# Study Guide: Nanobody Substitutions Against the Phosphodiesterase GdpP

The target is GdpP, a cyclic-di-AMP phosphodiesterase from Eubacteriales that breaks down a bacterial signaling nucleotide; the chain shown may be only one domain of it. The binder is a nanobody. Both structures and outcomes here are computed, not measured in a laboratory, so each verdict is a prediction.

Target sequence: MKRIFTDDLKVYLMRAEIIKAAQVKNGIAVAKCPPNIEDTVLTAQAADELLNITGIQASFVIVKMDGDAYISGRSLGDINVQVILESLGGGGHMTMAGAKLKSMSLDEATDRLNDAIDKYLREGEK

Starting nanobody: QVQLQESGGGLVQAGGSLRLSCAASGNISSIDLMGWYRQAPGKEREFVASITSVLRTNYADSVKGRFTISRDNAKNTVYLQMNSLKPEDTAVYYCAVFIINFRSENVATEYWGQGTQVTVSS

A model of the two together, with the target as the first chain:
Amino acid sequence: MKRIFTDDLKVYLMRAEIIKAAQVKNGIAVAKCPPNIEDTVLTAQAADELLNITGIQASFVIVKMDGDAYISGRSLGDINVQVILESLGGGGHMTMAGAKLKSMSLDEATDRLNDAIDKYLREGEK
Amino acid sequence: QVQLQESGGGLVQAGGSLRLSCAASGNISSIDLMGWYRQAPGKEREFVASITSVLRTNYADSVKGRFTISRDNAKNTVYLQMNSLKPEDTAVYYCAVFIINFRSENVATEYWGQGTQVTVSS
């Protein structure tokens, strides 16, 4: 049995499960990690991989780990994920940001994120 | 905790080339995003280019096709190859690094270099 081959395939399949869970609206992908995934590195990788899909300008992946919710945000440059995630207490850069939401369920964190995205898009229409 | 050392600035004639380098050192395990910004006299600092640890790049429209960002993850070093330089590229160029660490109290941290002068004469 080859450990390297097994690990590569397992990681690939886990990222595929996250990408499959993505919901896309206005070129923005939001994905909740399946409950078997508690890995912030994998969420960051999935967020970046979502940007390879035609039509996606920004991506957010949410994972629950140790009672907290974590959000990884990525952008091709036209959507400022820093502004979005700063409204949730996070930070980062225009194309790469993160947020930690203490003691928050996956569904509540997703609702908070969607509200932040909607606010961002409404204010940017000016 | 992270120190940035920029090099490669200078005076060059229009149409010429320069290559900027910025090495990050200190207590770091990995750097998520590295980038270049610039500030001309009397103007606000503006974005030039950025590159992720997986080598995804982003460029300001004003430099696309002329500038190329690259990085060496093993050396924590970012480069900016600047070709076809114009007088309007004259500015102080700043290296910046951005780190997302969910294990720390501050999820996002940023570090800036001291800047290196690029002057393009006509």

Residues are numbered sequentially along each chain. The target's site combines helix residues, including Ala44, Asp48, Leu51 and Asn52, with strand residues, including Tyr70, Met96, Ala97 and Gly98. Loops add Leu76, Gly91 and His93. It is thus mostly nonpolar or neutral, with an acidic spot at Asp48.

In the starting model, the binder's Arg56 engages Asp48, Leu51 and Asn52, while its third loop lays Phe98, Ile100 and Phe102 along the His93 and Met96 to Ala99 region. Each trial below modifies the incumbent, the best design so far.

## Trial 1: R56S

**Problem:** Binder Arg56, in the second loop, forms a salt bridge with the target's Asp48, hydrogen-bonds to that residue's backbone and to Asn52, and packs against Leu51. Can serine do this job?

**Solution:** Predicted affinity decreases sharply, and the incumbent stays. The model finds no reliable placement, so Ser56 has no contacts to read. Serine is probably too short, and it lacks the positive charge that suits Asp48.

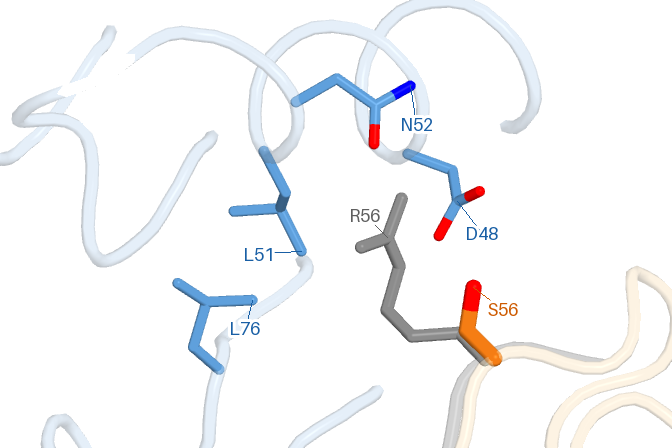
R56S laid onto the earlier design's pose, near target Asp48, Leu51, Asn52 and Leu76; old side chain gray, new one orange, target residues blue. Dashes in these pictures mark polar contacts in a single prediction; the text counts only contacts that most of the models share.

## Trial 2: D32W

**Problem:** Binder Asp32, in the first loop, packs against the target's Met96. What happens when a large aromatic ring replaces it?

**Solution:** The variant scores far below the incumbent, which is kept. No dependable pose emerges to show where Trp32 would go. Its bulk is the likely difficulty, though the model does not show a clash.

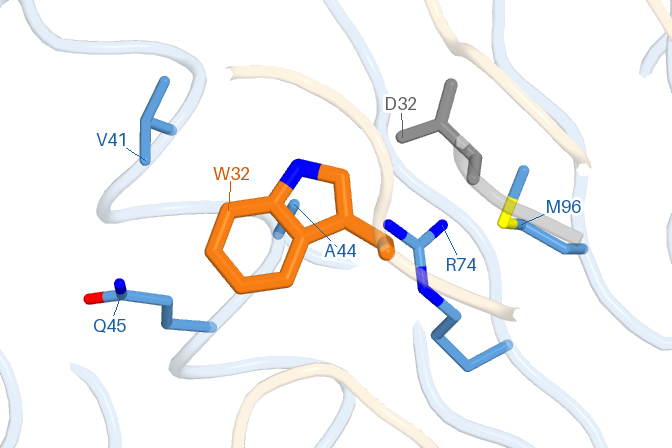
D32W near target Val41, Ala44, Gln45, Arg74 and Met96.

## Trial 3: D32V, V54F and I100M

**Problem:** Three binder substitutions arrive together. Asp32 packs against the target's Met96, Val54 only grazes Asp48, and Ile100 packs against Ala97. Do more nonpolar side chains help?

**Solution:** By the model, this design is much less likely to bind, and the incumbent remains. The interface cannot be placed with confidence, so neither the contacts nor the combined result shows which substitution is responsible.

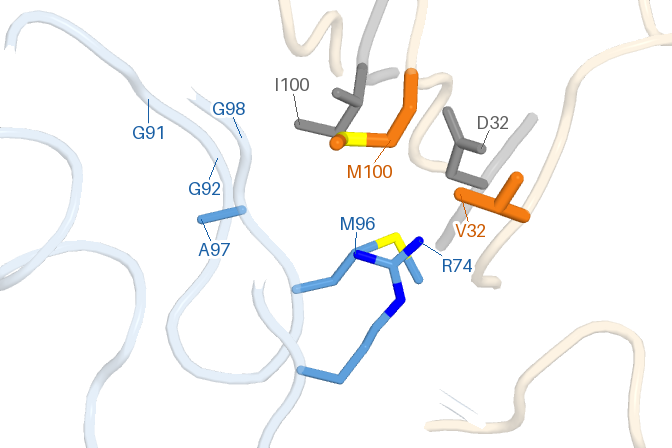
I100M and D32V near target Arg74, Gly91, Gly92, Met96, Ala97 and Gly98.

## Trial 4: R56A, F98L and E105V

**Problem:** Arg56 still holds Asp48, Leu51 and Asn52 on the target. Phe98 packs against His93, and Glu105 brushes Lys102. Can smaller or uncharged side chains take over?

**Solution:** The calculation strongly disfavors the trio, and the incumbent stands. No trustworthy pose is available. Losing arginine's charge and reach may contribute, but the three effects are not separated.

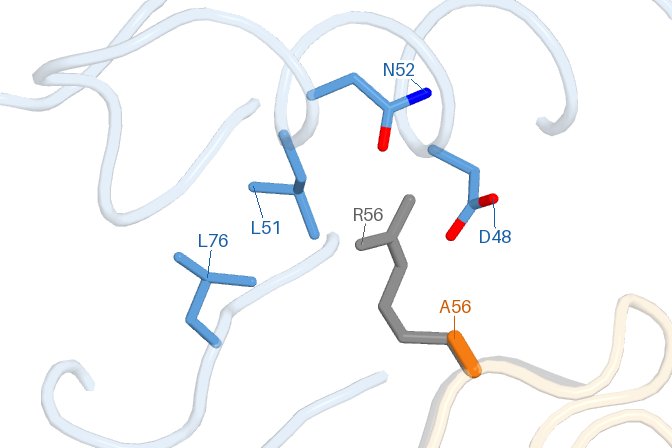
R56A laid onto the earlier design's pose, near target Asp48, Leu51, Asn52 and Leu76.

## Trial 5: N58Y

**Problem:** Binder Asn58, in the second loop, hydrogen-bonds to the backbone of the target's Leu76. Would tyrosine use this spot differently?

**Solution:** Predicted binding is improved, and N58Y is carried forward in a new incumbent. Tyr58 hydrogen-bonds to the backbone of Ser75 and packs against Leu76 and Thr95. The likely benefit is an aromatic surface that keeps a polar group.

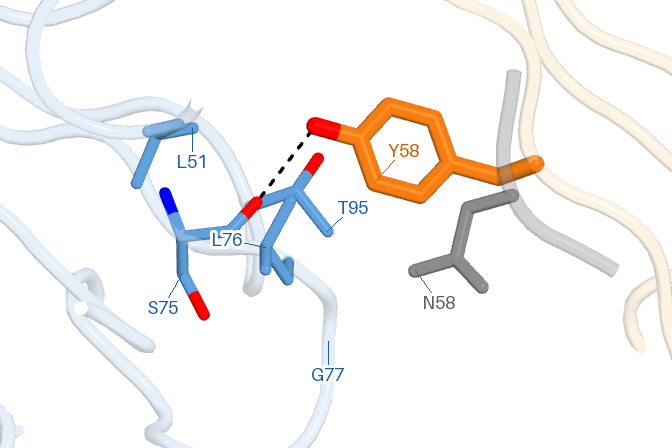
N58Y near target Leu51, Ser75, Leu76, Gly77 and Thr95.

## Trial 6: D32N

**Problem:** Asp32 packs against the target's Met96. Asparagine is similar in size but uncharged. Does the charge matter?

**Solution:** The variant scores above the incumbent and replaces it. Asn32 itself only skims Met96, but other binder residues shift: Ile31 now packs against Ala44, and Ile100 adds Met96 and Gly98, while Thr52 loses Met96. Removing a negative charge beside a nonpolar methionine is a plausible cause.

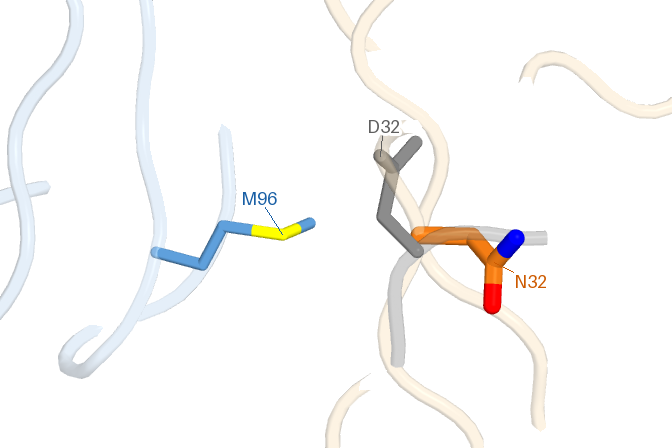
D32N near target Met96.

## Trial 7: I31A, Y58N and A108S

**Problem:** In the incumbent, Ile31 packs against the target's Val41 and Ala44, Tyr58 engages Ser75, Leu76 and Thr95, and Ala108 packs against Gly91. What do three smaller or more polar replacements do?

**Solution:** Predicted binding is reduced, so none is kept. Ala31 merely brushes Arg74 and Met96, and Asn58 returns to the backbone of Leu76. Ser108 keeps Gly91 and gains a hydrogen bond to the backbone of Gly92, while Ile100 loses Gly98. Less nonpolar contact is a likely factor, but the blame cannot be divided.

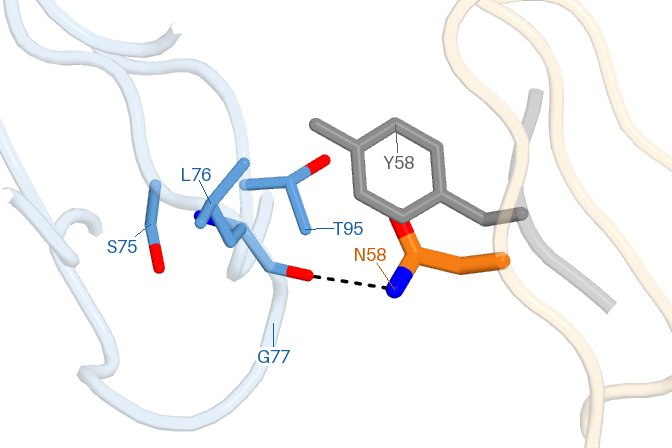
Y58N near target Ser75, Leu76, Gly77 and Thr95.

## Trial 8: S30Y

**Problem:** Binder Ser30, in the first loop, barely reaches the target's Val41. Can a larger aromatic residue make more of this edge?

**Solution:** On its own, the substitution is strongly disfavored by the calculation, and the incumbent is unchanged. The model gives no settled pose for Tyr30, and the contacts do not explain the failure.

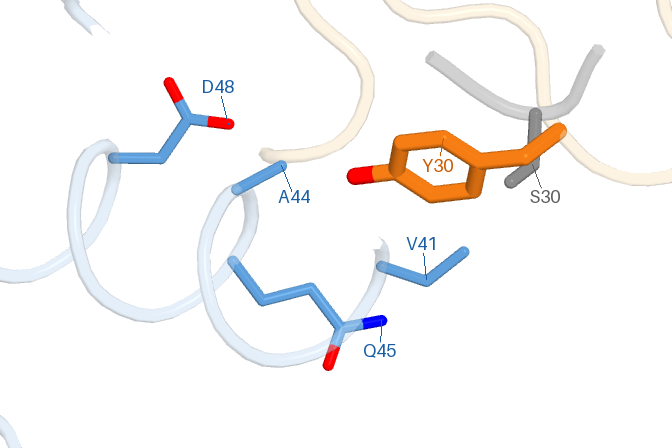
S30Y near target Val41, Ala44, Gln45 and Asp48.

## Trial 9: N32R

**Problem:** Asn32 lightly touches the target's Met96. Does a long, positively charged side chain suit the same place?

**Solution:** The design becomes far less likely to bind, by the model, and Asn32 stays. No firm placement is found for Arg32. A bulky charge is probably a poor match for nonpolar Met96.

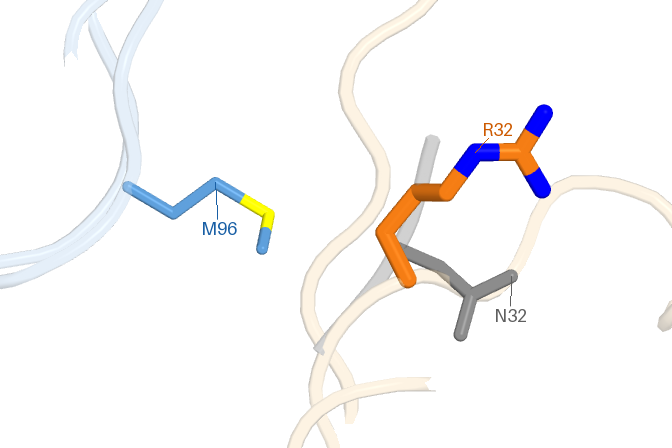
N32R near target Met96.

## Trial 10: V54A, L55G and A108G

**Problem:** Val54 now packs against the target's Asp48, Leu55 has no steady contact, and Ala108 packs against Gly91. Can all three be trimmed?

**Solution:** Predicted affinity drops greatly, leaving the incumbent in place. The pose is too uncertain to interpret. Lost side-chain bulk may matter, but the trial cannot say at which position.

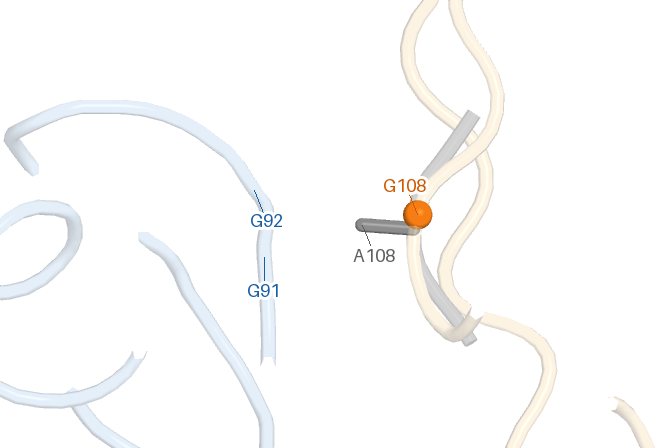
A108G near target Gly91 and Gly92.

## Trial 11: S30A, V54D and F102Y

**Problem:** Ser30 grazes the target's Val41, Val54 packs against Asp48, and Phe102 covers Thr40, Tyr70, Gly98 and Ala99. How does the site receive alanine, aspartate and tyrosine there?

**Solution:** The trio scores far below the incumbent and is dropped. Its interface has no confident model. Asp54 would bring a second negative charge near Asp48, a possible source of repulsion, but its share is not isolated.

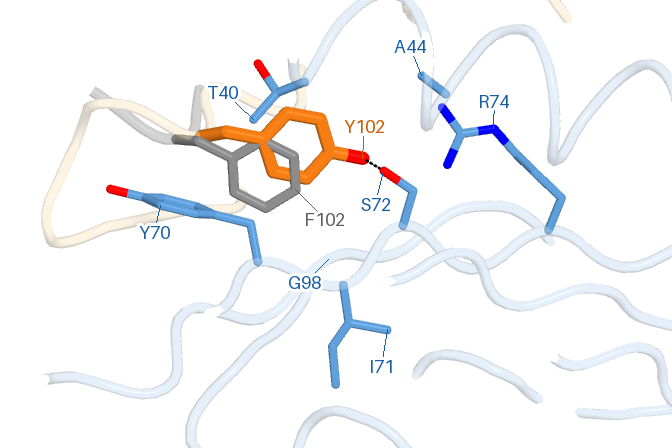
F102Y near target Thr40, Ala44, Tyr70, Ile71, Ser72, Arg74 and Gly98.

## Trial 12: N32M, L33M and I100R

**Problem:** Asn32 skims the target's Met96, Leu33 packs against His93 and Met96, and Ile100 packs against Met96, Ala97 and Gly98. Do two methionines and an arginine fit?

**Solution:** Predicted binding is heavily reduced, and the incumbent holds. No pose can be trusted. Putting a charge where Ile100 meets nonpolar residues is a likely handicap, though the methionines may also contribute.

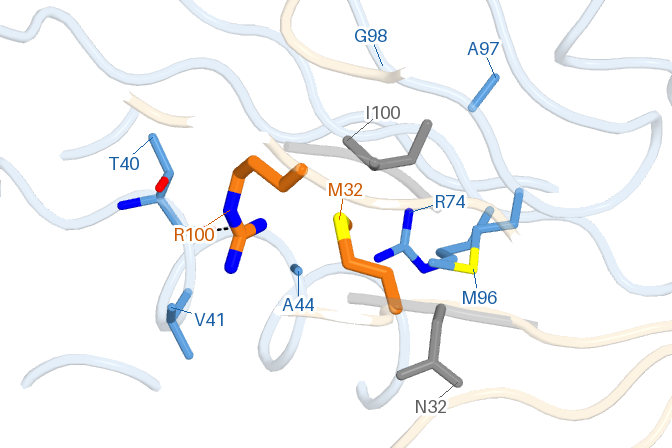
I100R and N32M near target Thr40, Val41, Ala44, Arg74, Met96, Ala97 and Gly98.

## Trial 13: N32S

**Problem:** Asn32 makes only slight contact with the target's Met96. Is an even smaller polar residue equivalent?

**Solution:** Predicted binding is essentially unchanged, so the incumbent keeps Asn32. Ser32 also just touches Met96. Both side chains are small, polar and uncharged, which probably explains the tie.

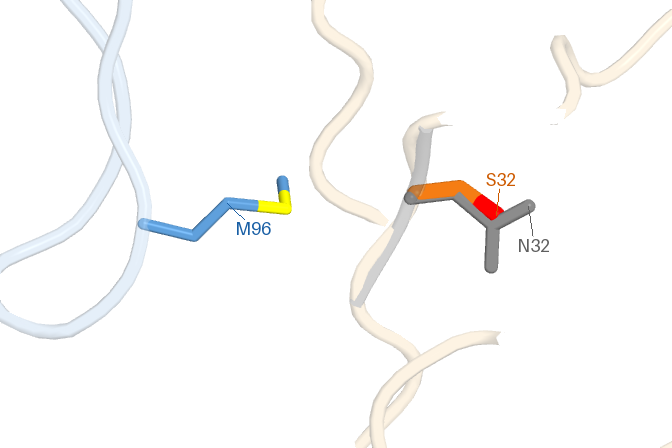
N32S near target Met96.

## Trial 14: F98W

**Problem:** Phe98, in the binder's third loop, packs against the target's His93. Does a larger aromatic ring gain anything?

**Solution:** The two designs score about level, and Phe98 remains. Trp98 still packs against His93. Asn32 and Thr52 gain Met96, but Ile31 loses Ala44, and Ile100 loses Met96 and Gly98. Shared aromatic character may explain why the swap is tolerated.

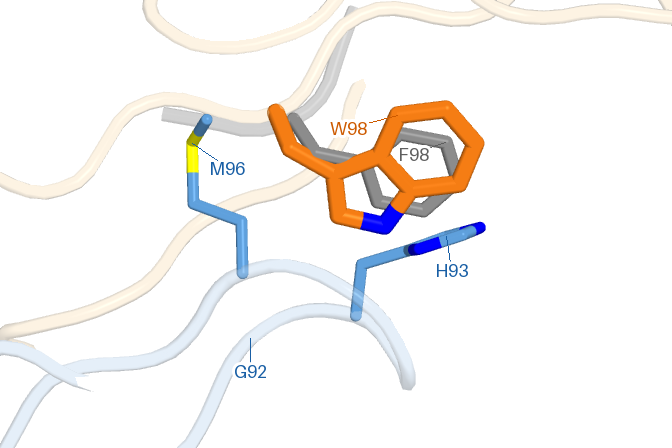
F98W near target Gly92, His93 and Met96.

## Trial 15: S30Y, I31P and S104R

**Problem:** Ser30 brushes the target's Val41, Ile31 packs against Val41 and Ala44, and Ser104 has no steady contact. Tyr30 has already been tried alone; what happens in this company?

**Solution:** The trio is favored by the calculation and becomes the incumbent. Tyr30 packs against Val41, Ala44 and Gln45, and hydrogen-bonds to Asp48 and to the backbones of Ala44 and Gln45. Pro31 packs against Ala44, Arg74 and Met96, while Arg104 only grazes Lys100. Arg56 loses its salt bridge with Asp48, and Val107 loses Gly98. Tyrosine's mix of ring and polar group suits its new contacts, but Tyr30 failed alone, so credit belongs to the combination.

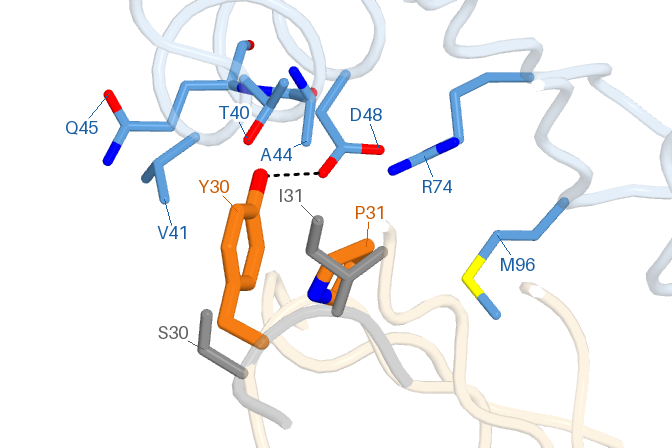
I31P and S30Y near target Thr40, Val41, Ala44, Gln45, Asp48, Arg74 and Met96.

## Trial 16: R56L, Y58M and F98Q

**Problem:** Arg56 keeps its hydrogen bonds to Asn52 and the backbone of Asp48, and packs against Leu51 and Leu76. Tyr58 engages Ser75, Leu76 and Thr95; Phe98 packs against His93. Can leucine, methionine and glutamine replace these target contacts?

**Solution:** By the model, binding becomes much less likely, and the incumbent survives. There is no reliable pose. The set removes a charged group and two aromatic rings, a plausible but undivided cause.

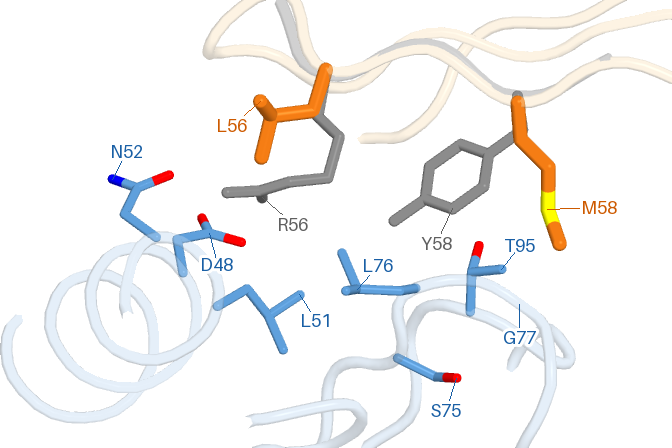
Y58M and R56L laid onto the earlier design's pose, near target Asp48, Leu51, Asn52, Ser75, Leu76, Gly77 and Thr95.

## Trial 17: Y58E

**Problem:** Tyr58 hydrogen-bonds to the backbone of the target's Ser75 and packs against Leu76 and Thr95. Can glutamate, polar but not aromatic, hold the position?

**Solution:** Predicted affinity decreases, and Tyr58 is retained. Glu58 makes only passing contact with Leu76 and Gly77. Losing the aromatic ring, and perhaps adding a charge, likely explains the decline.

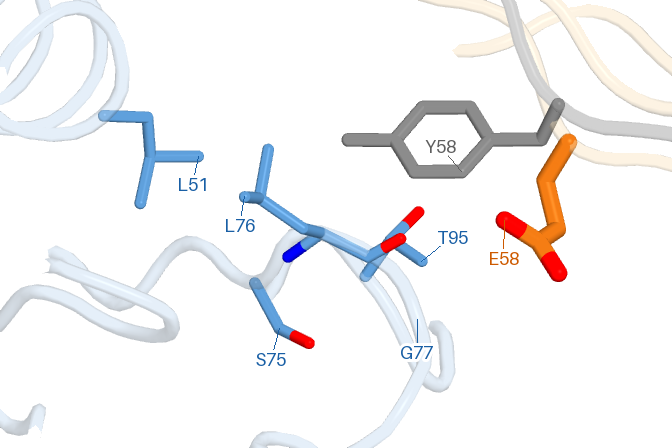
Y58E near target Leu51, Ser75, Leu76, Gly77 and Thr95.

## The Final Design

The overall best is the incumbent from Trial 15, carrying S30Y, I31P, D32N, N58Y and S104R. It scores far above the starting design, with a confident predicted interface.

Final nanobody: QVQLQESGGGLVQAGGSLRLSCAASGNISYPNLMGWYRQAPGKEREFVASITSVLRTYYADSVKGRFTISRDNAKNTVYLQMNSLKPEDTAVYYCAVFIINFRRENVATEYWGQGTQVTVSS

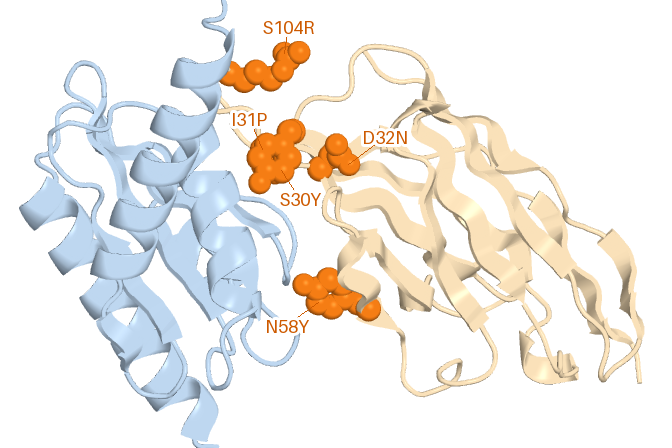
The whole final complex, with the target pale blue, the binder pale orange, and side chains that differ from the start as orange spheres.

## What This Target Wants from a Binder

The predictions favor arginine at binder position 56, where it reaches Asp48, Leu51 and Asn52. Serine alone fails there, and alanine and leucine fail within groups. Position 58 favors tyrosine, which pairs a ring with a polar group beside Ser75, Leu76 and Thr95; glutamate is worse.

Position 32, near Met96, favors something small, polar and uncharged: asparagine and serine score alike, while tryptophan and arginine do badly. Position 30 can use tyrosine against Val41, Ala44, Gln45 and Asp48, but only the version with Pro31 and Arg104 succeeds, and which partner matters is unresolved.

In the third loop, an aromatic residue at 98 suits His93, with phenylalanine and tryptophan level. Ile100 and Phe102 cover the nonpolar stretch around Met96 to Ala99, and Ala108 sits on Gly91. Replacements at these three were tried only in groups, so keeping the originals is the cautious choice, not a proven rule.

What to avoid, on these predictions, is shortening Arg56, placing bulk or charge at position 32, and giving up the ring at 58.